# Reading the interface between RatA and a minibinder

A leucine on one helix of RatA, the ribosome-associated toxin of the bacterial RatAB toxin-antitoxin module, nestles between helices 1 and 2 of a 64-residue minibinder. All structures and binding effects described here are computed, not measured.

Target sequence: MTEIHRSAQVPYGAAQMYALVTDVASYPQFLPWCDNVEVLQESDAEVQARVSLAVGKLHQHFTTRNRLQPYDSVVMELVEGPFKHLTGFWKFQPLDAGCHVSLDMRFEFKNTLTRLALGGPFNKFANTLMDAFIQRAHDMYG

Starting binder sequence: SIDKEFVRFFKAALKYMEENGIDIDDFRKILLQAANEFEDAGGDVELKKRIFARAKKAIRKLMQ

The predicted pose of the binder on its target:
């Protein structure tokens, strides 16, 4: 089981940061290695999406269900992919000037061979998510 | 077991390629394909042996 914990204070509001995280269709524009996102279902409370990553010759996709608490949090759960477990939790806490954003991610690949193939690339992808969203926020709101 | 031999082979091959600065892009692709086939094979030992043999041959070509 791999756990990733990242947080940052940004000068943008909780609603602004929440909007970036929940606009999954825009991910290919700014997330490294993300070449496509297909939105499978979308409602006020939930987004289900297939995320496609390409690193070198390696192409892999996974499908998540994102449960939405507007402007407050996003809970990401695995629907399908090369994992035994994948969960993510985004939290957006308003500050007097801006927002405290946190991401907690936990994952475990289906087996040792899959971890040997995907572990390096996916660990790097997961560890760069917060930085990519902060940079996107600067580009969009700064 | 065939599963353990499979894992042991790929770990050793990865270590060799990393130590020798060999690009591992094709290795990862071969490994992931084999891992998926192995998982789908379940308890079919003969299929797993064929998957292992094919993957070994492909990996050995990369290491030459």
């Amino acid at each position: 089981m791999t756990e990733i914990h990242r947080s940052a204070q940004v000068p943008y509001g909780a609603a602004q940061m929440y909007a970036l995280v929940t606009d999954v269709a825009s991910y290919p524009q700014f997330l490294p290695w993300c070449d496509n996102v297909e939105v499978l279902q979308e409602s006020d409370a939930e987004v289900q999406a297939r995320v496609s990553l390409a690193v070198g010759k390696l192409h892999q996709h996974f499908t998540t269900r994102n449960r939405l608490q507007p402007y407050d949090s996003v809970v990401m759960e695995l629907v399908e992919g090369p994992f035994k477990h994948l969960t993510g939790f985004w939290k957006f806490q308003p500050l007097d000037a801006g927002c405290h954003v946190s991401l907690d991610m936990r994952f475990e690949f289906k087996n040792t061979l899959t971890r040997l193939a995907l572990g390096g690339p996916f660990n790097k992808f997961a560890n760069t998510l917060m930085d990519a969203f902060i940079q996107r926020a600067h580009d969009m709101y700064g | 077991s065939i599963d353990k031999e499979f894992v042991r082979f790929f770990k050793a091959a990865l270590k060799y390629m990393e130590e020798n600065g060999i690009d591992i892009d094709d290795f990862r692709k071969i490994l992931l394909q084999a891992a998926n086939e192995f998982e789908d094979a379940g308890g079919d030992v003969e299929l797993k042996k064929r998957i292992f043999a094919r993957a070994k041959k492909a990996i050995r070509k990369l290491m030459q």

That leucine is the target's L113, and the site extends to a loop carrying G56 and K57. Each mutant is compared with the parent, meaning the best design so far.

## Mutant 1: A35Q

The binder's A35, on helix 2, rests against target L113. Is A35Q a stronger binder, a weaker binder, or no change?

Prediction: A weaker binder. No reliable bound arrangement emerges, perhaps because glutamine is too large for this spot.

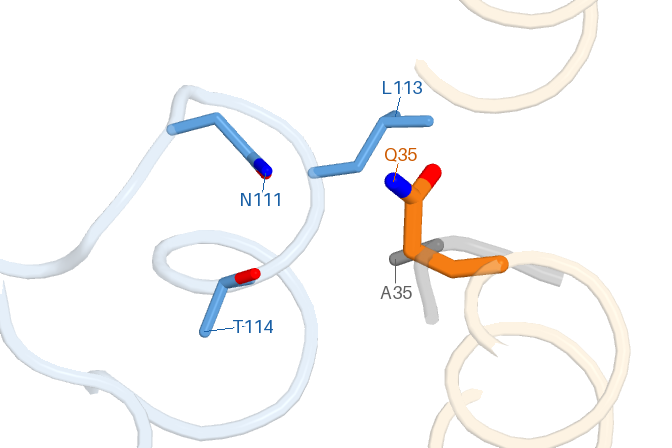
A35Q near target N111, L113 and T114, with the old side chain gray, the new one orange and target residues blue. Dashes in these pictures mark polar contacts in a single prediction; some don't hold up in repeat predictions, and the text doesn't count them.

## Mutant 2: L32W

L32, on binder helix 2, touches target L118. Does L32W compromise recognition of RatA?

Prediction: Yes, recognition is compromised. The binder cannot be placed with confidence, and the broad, rigid indole may simply not fit.

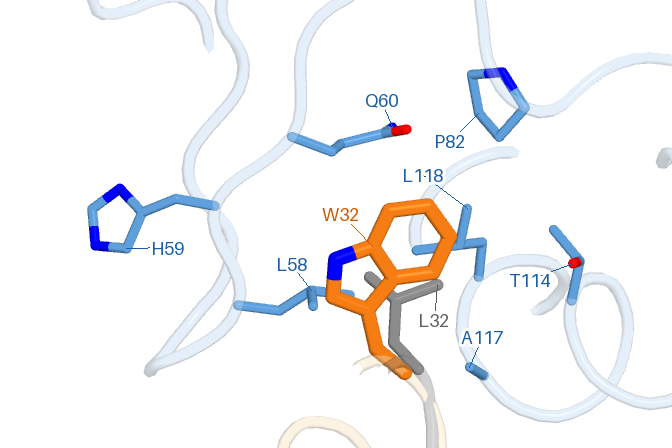
L32W with target L58, T114, A117 and L118.

## Mutant 3: K29V

K29, on binder helix 2, lies against target K57. How would K29V change the interaction?

Prediction: It would strengthen it, and this mutant becomes the parent. Valine touches both K57 and L58 of the target. It probably helps by offering nonpolar surface and removing a positive charge beside a lysine.

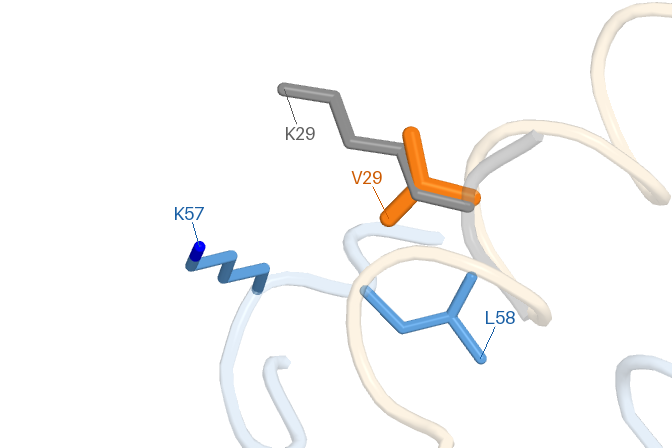
K29V with target K57 and L58.

## Mutant 4: D25E

D25, on binder helix 2, meets target G56 and K57 and hydrogen-bonds to the K57 backbone. Does D25E make binding stronger, weaker, or no different?

Prediction: About the same, so D25 stays. Glutamate preserves those contacts, although binder D26 stops packing against K57. Either acid seems to suit this loop.

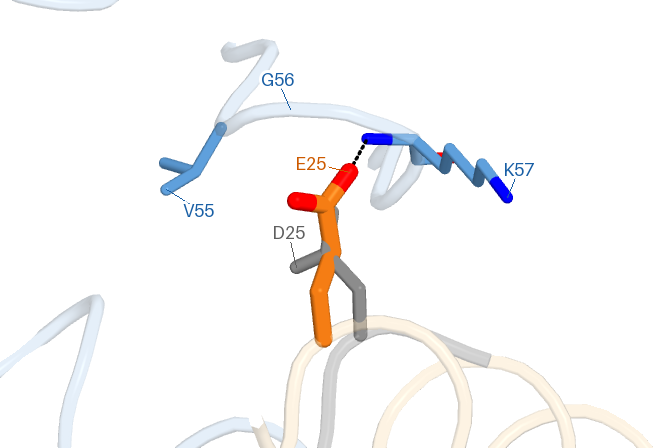
D25E with target V55, G56 and K57.

## Mutant 5: V29E

The parent's V29 sits against target K57 and L58. Does V29E impair recognition?

Prediction: Yes, recognition suffers. Glutamate only grazes K57 and loses L58, while binder L32 gains contact with target Q60. Nonpolar packing appears more useful here than a charge opposite to the lysine's.

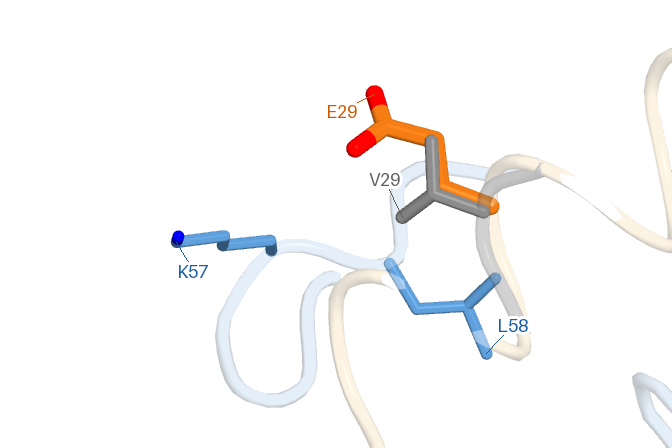
V29E with target K57 and L58.

## Mutant 6: A34T

A34, on binder helix 2, has no consistent contact with RatA. How would A34T affect the interaction?

Prediction: It would strengthen it greatly, and the edit is kept. Threonine only brushes target L113, while binder F6 loses its contact with that leucine. These contacts do not explain so large a gain.

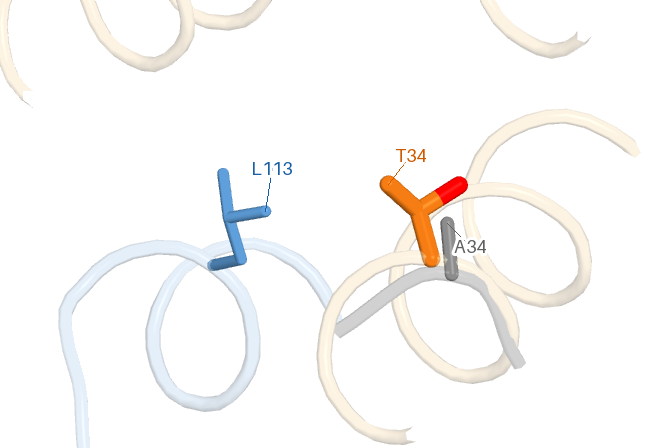
A34T with target L113.

## Mutant 7: A35S

The binder's A35 still leans on target L113. Where does A35S belong: stronger binder, weaker binder, or no change?

Prediction: Essentially no change, and the parent stands. Serine keeps the L113 contact and hydrogen-bonds to target N111 and T114. The bonds may only repay the cost of taking a hydroxyl out of water.

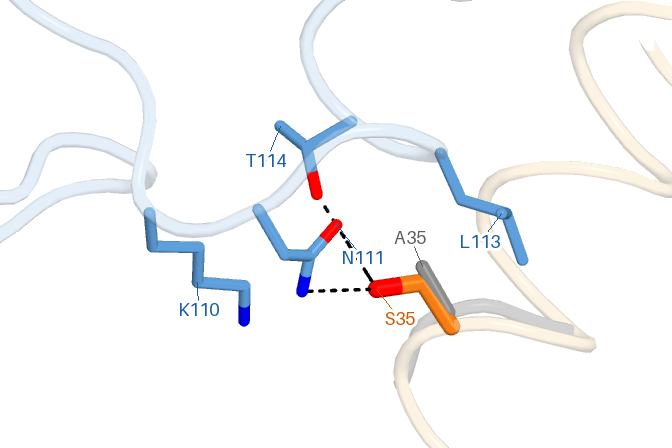
A35S with target K110, N111, L113 and T114.

## Mutant 8: L31A

L31, on binder helix 2, fits against L116 and A117 of the target helix. Does L31A compromise recognition?

Prediction: Yes, it does. Alanine touches target L113 instead, and that leucine regains binder F6 but loses binder F38. A methyl group is probably too short to cover the nonpolar patch that L31 reaches.

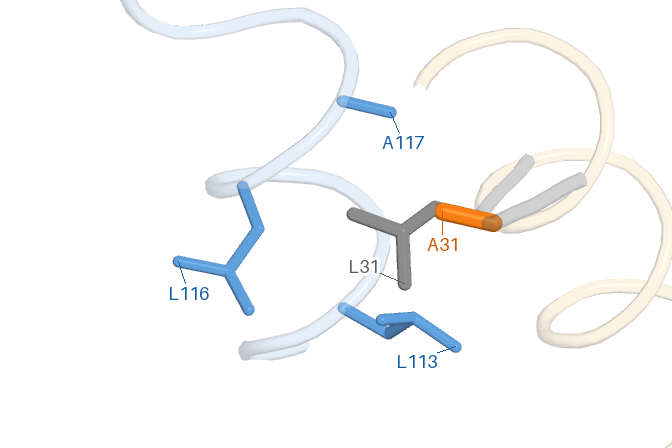
L31A with target L113, L116 and A117.

## Mutant 9: F10Y+D25L+R28M

F10, on binder helix 1, touches target L113. On helix 2, D25 engages target G56 and K57, and R28 lies along target L58, A117 and P121. How would F10Y+D25L+R28M change the interaction?

Prediction: It would weaken it severely, leaving no dependable model of the complex. Losing the D25 hydrogen bond or adding a hydroxyl near L113 could contribute, but the effects cannot be separated.

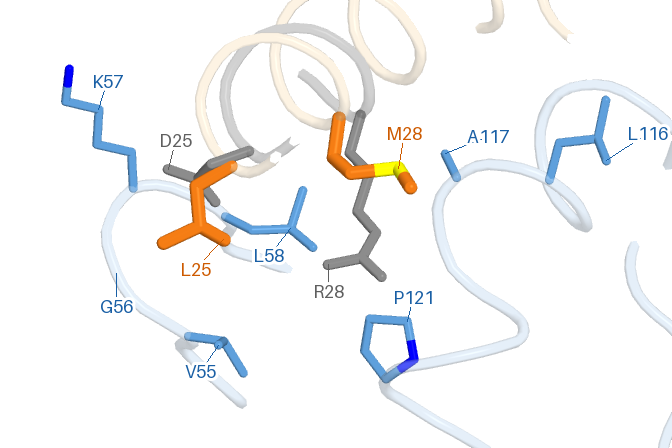
D25L+R28M with target G56, K57, L58, A117 and P121.

## Mutant 10: F6A+L32M+A35S

F6, on binder helix 1, now lacks a lasting target contact. Binder L32 meets target T114, A117 and L118, and binder A35 meets L113. Is F6A+L32M+A35S stronger, weaker, or unchanged as a binder?

Prediction: Stronger, and all three edits pass into the parent. A6 grazes L113, M32 adds target L58 to the leucine's contacts, and S35 again bonds to target N111 and T114. Methionine's flexible reach may help, but neither L32M nor F6A is tested alone, and A35S by itself changes little.

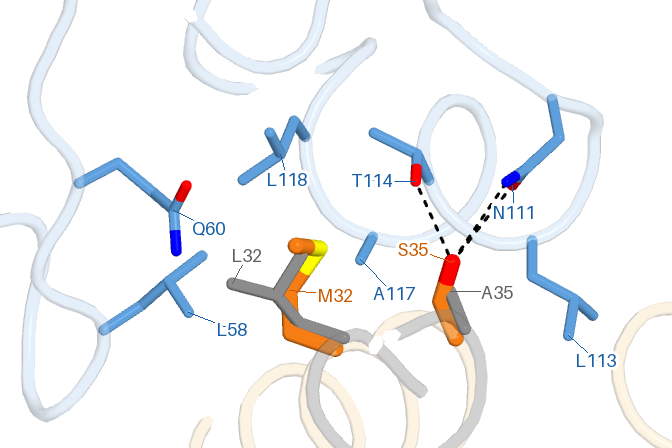
L32M+A35S with target L58, N111, L113, T114, A117 and L118.

## Mutant 11: A6S

The parent's A6 makes only glancing contact with target L113. Does A6S harm recognition?

Prediction: No, recognition is largely unaffected, and A6 stays. Serine touches L113 just as lightly, though binder V7 loses its contact there. Position 6 seems peripheral.

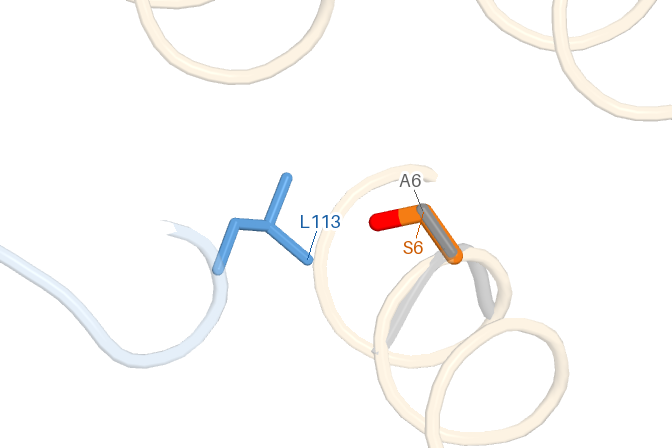
A6S with target L113.

## Mutant 12: M32K

The binder's M32 spans target L58, T114, A117 and L118. What would M32K do to the interaction?

Prediction: It would weaken it. Lysine leaves the target helix, lying against L58 and Q60 and hydrogen-bonding to the backbone of target H59. Its charge likely suits the nonpolar patch poorly, and the new bond does not appear to compensate. Binder D26 also stops packing against target K57.

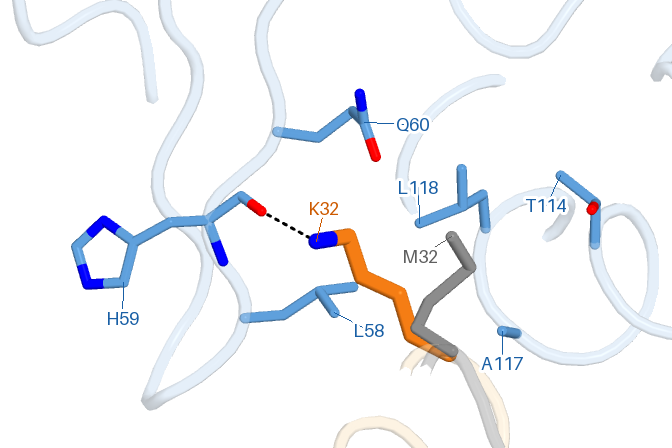
M32K with target L58, H59, Q60, T114, A117 and L118.

## Mutant 13: M32R+S35F+E39L

On binder helix 2, M32 bridges target L58 and the target helix, S35 bonds to target N111 and T114, and E39 forms a salt bridge with target K110. Is M32R+S35F+E39L a stronger binder, a weaker one, or no different?

Prediction: A far weaker binder, with no trustworthy placement on RatA. Charge at 32 and bulk at 35 echo earlier setbacks, and leucine cannot form the salt bridge, but no single edit can be blamed.

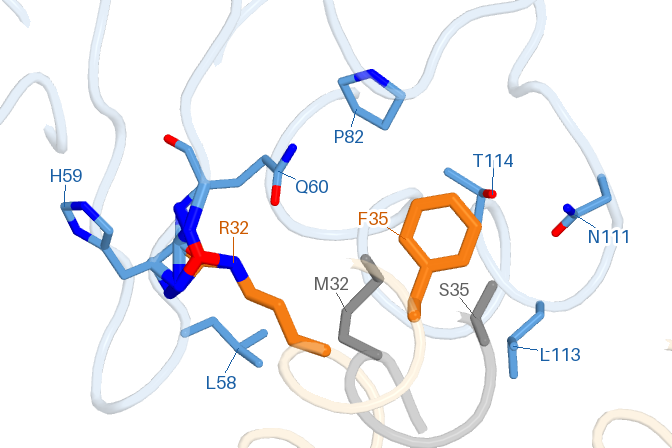
M32R+S35F with target L58, Q60, N111, L113 and T114.

## Mutant 14: D25Q+D26Q+R28T

Binder D25 bonds to the backbone of target K57, and its neighbour D26 pairs with that lysine's charge. Binder R28 touches target L58, A117 and P121 and bonds to the A117 backbone. Does D25Q+D26Q+R28T compromise recognition?

Prediction: Yes, severely. The glutamines only skim the loop, and threonine retains packing against L58 and A117 alone. Losing the salt bridge and backbone bonds together is a plausible cause, though each edit's share is unknown.

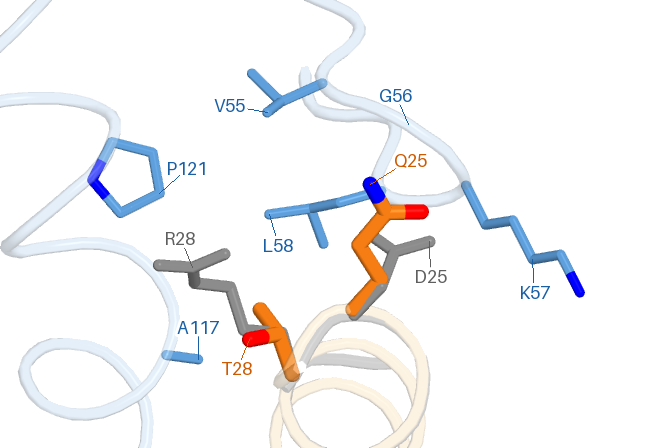
D25Q+R28T with target G56, K57, L58, A117 and P121.

## Mutant 15: K11D

K11, on binder helix 1, touches target L116 and sits near the similarly charged target R115. How would K11D alter the interaction?

Prediction: It likely wouldn't change it, so K11 stays. Aspartate removes the like-charge pairing but scarcely reaches L116. Relieved repulsion and lost packing may cancel.

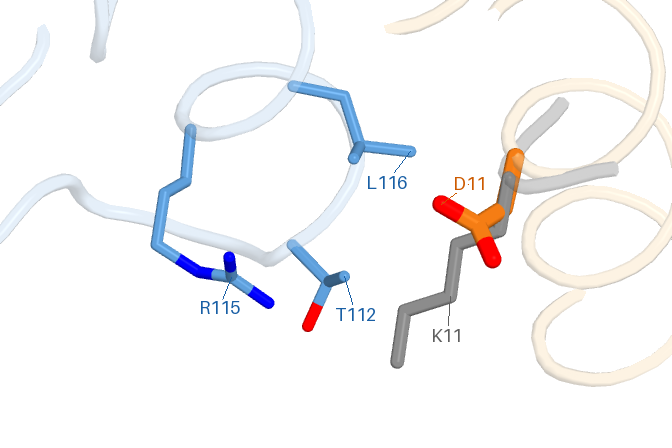
K11D with target T112, R115 and L116.

## Mutant 16: D25K

The binder's D25 rests on target G56 and K57, bonded to the K57 backbone. Does D25K give stronger, weaker, or unchanged binding?

Prediction: Weaker binding. Lysine loses the bond and merely brushes G56. Unlike either acid, its side chain cannot accept a hydrogen bond, and K57 may repel it.

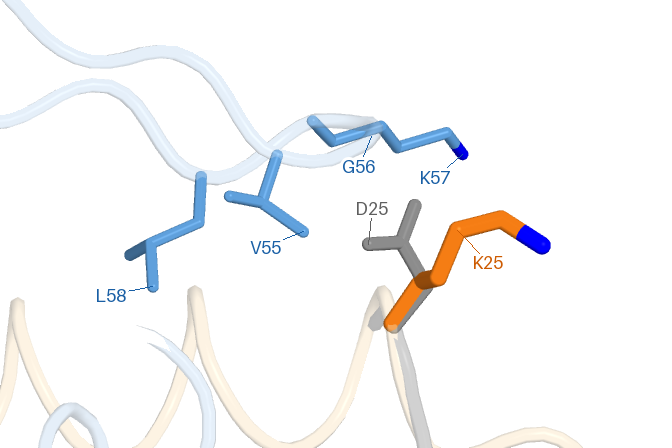
D25K with target V55, G56, K57 and L58.

## What RatA wants from a binder

The best design is mutant 10, which carries F6A+K29V+L32M+A34T+A35S and is predicted to bind far better than the start.

Final binder sequence: SIDKEAVRFFKAALKYMEENGIDIDDFRVILMQTSNEFEDAGGDVELKKRIFARAKKAIRKLMQ

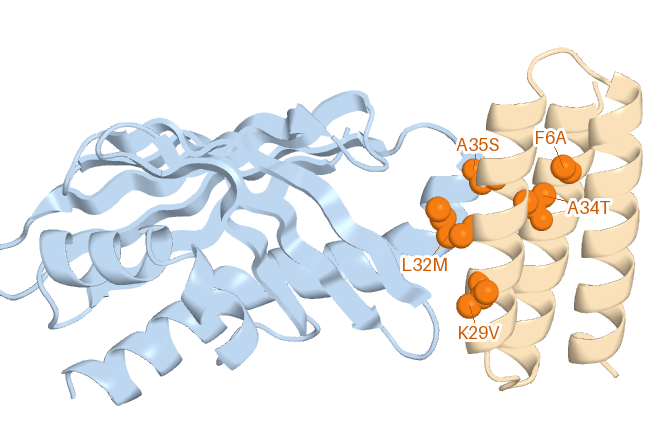
The whole final complex, with the target pale blue, the binder pale orange and side chains that differ from the start as orange spheres.

The predictions favor an interface carried mainly by binder helix 2, with V7 and F10 of helix 1 helping to cover target L113. Its centre is nonpolar: valine at 29 beside target K57, leucine at 31 against the target helix, and methionine or leucine at 32 near target L118. Position 35 suits a small residue, alanine or serine. Threonine at 34 is strongly favored over alanine, for reasons the contacts leave open.

Around that centre, the predictions favor an acid at 25 for the target's K57 backbone. They also support keeping binder D26, R28 and E39, although these are changed only in combination. Positions 6 and 11 look more forgiving. The changes to avoid are a charge at 29 or 32, tryptophan at 32, a large side chain at 35, alanine at 31 and a positive charge at 25.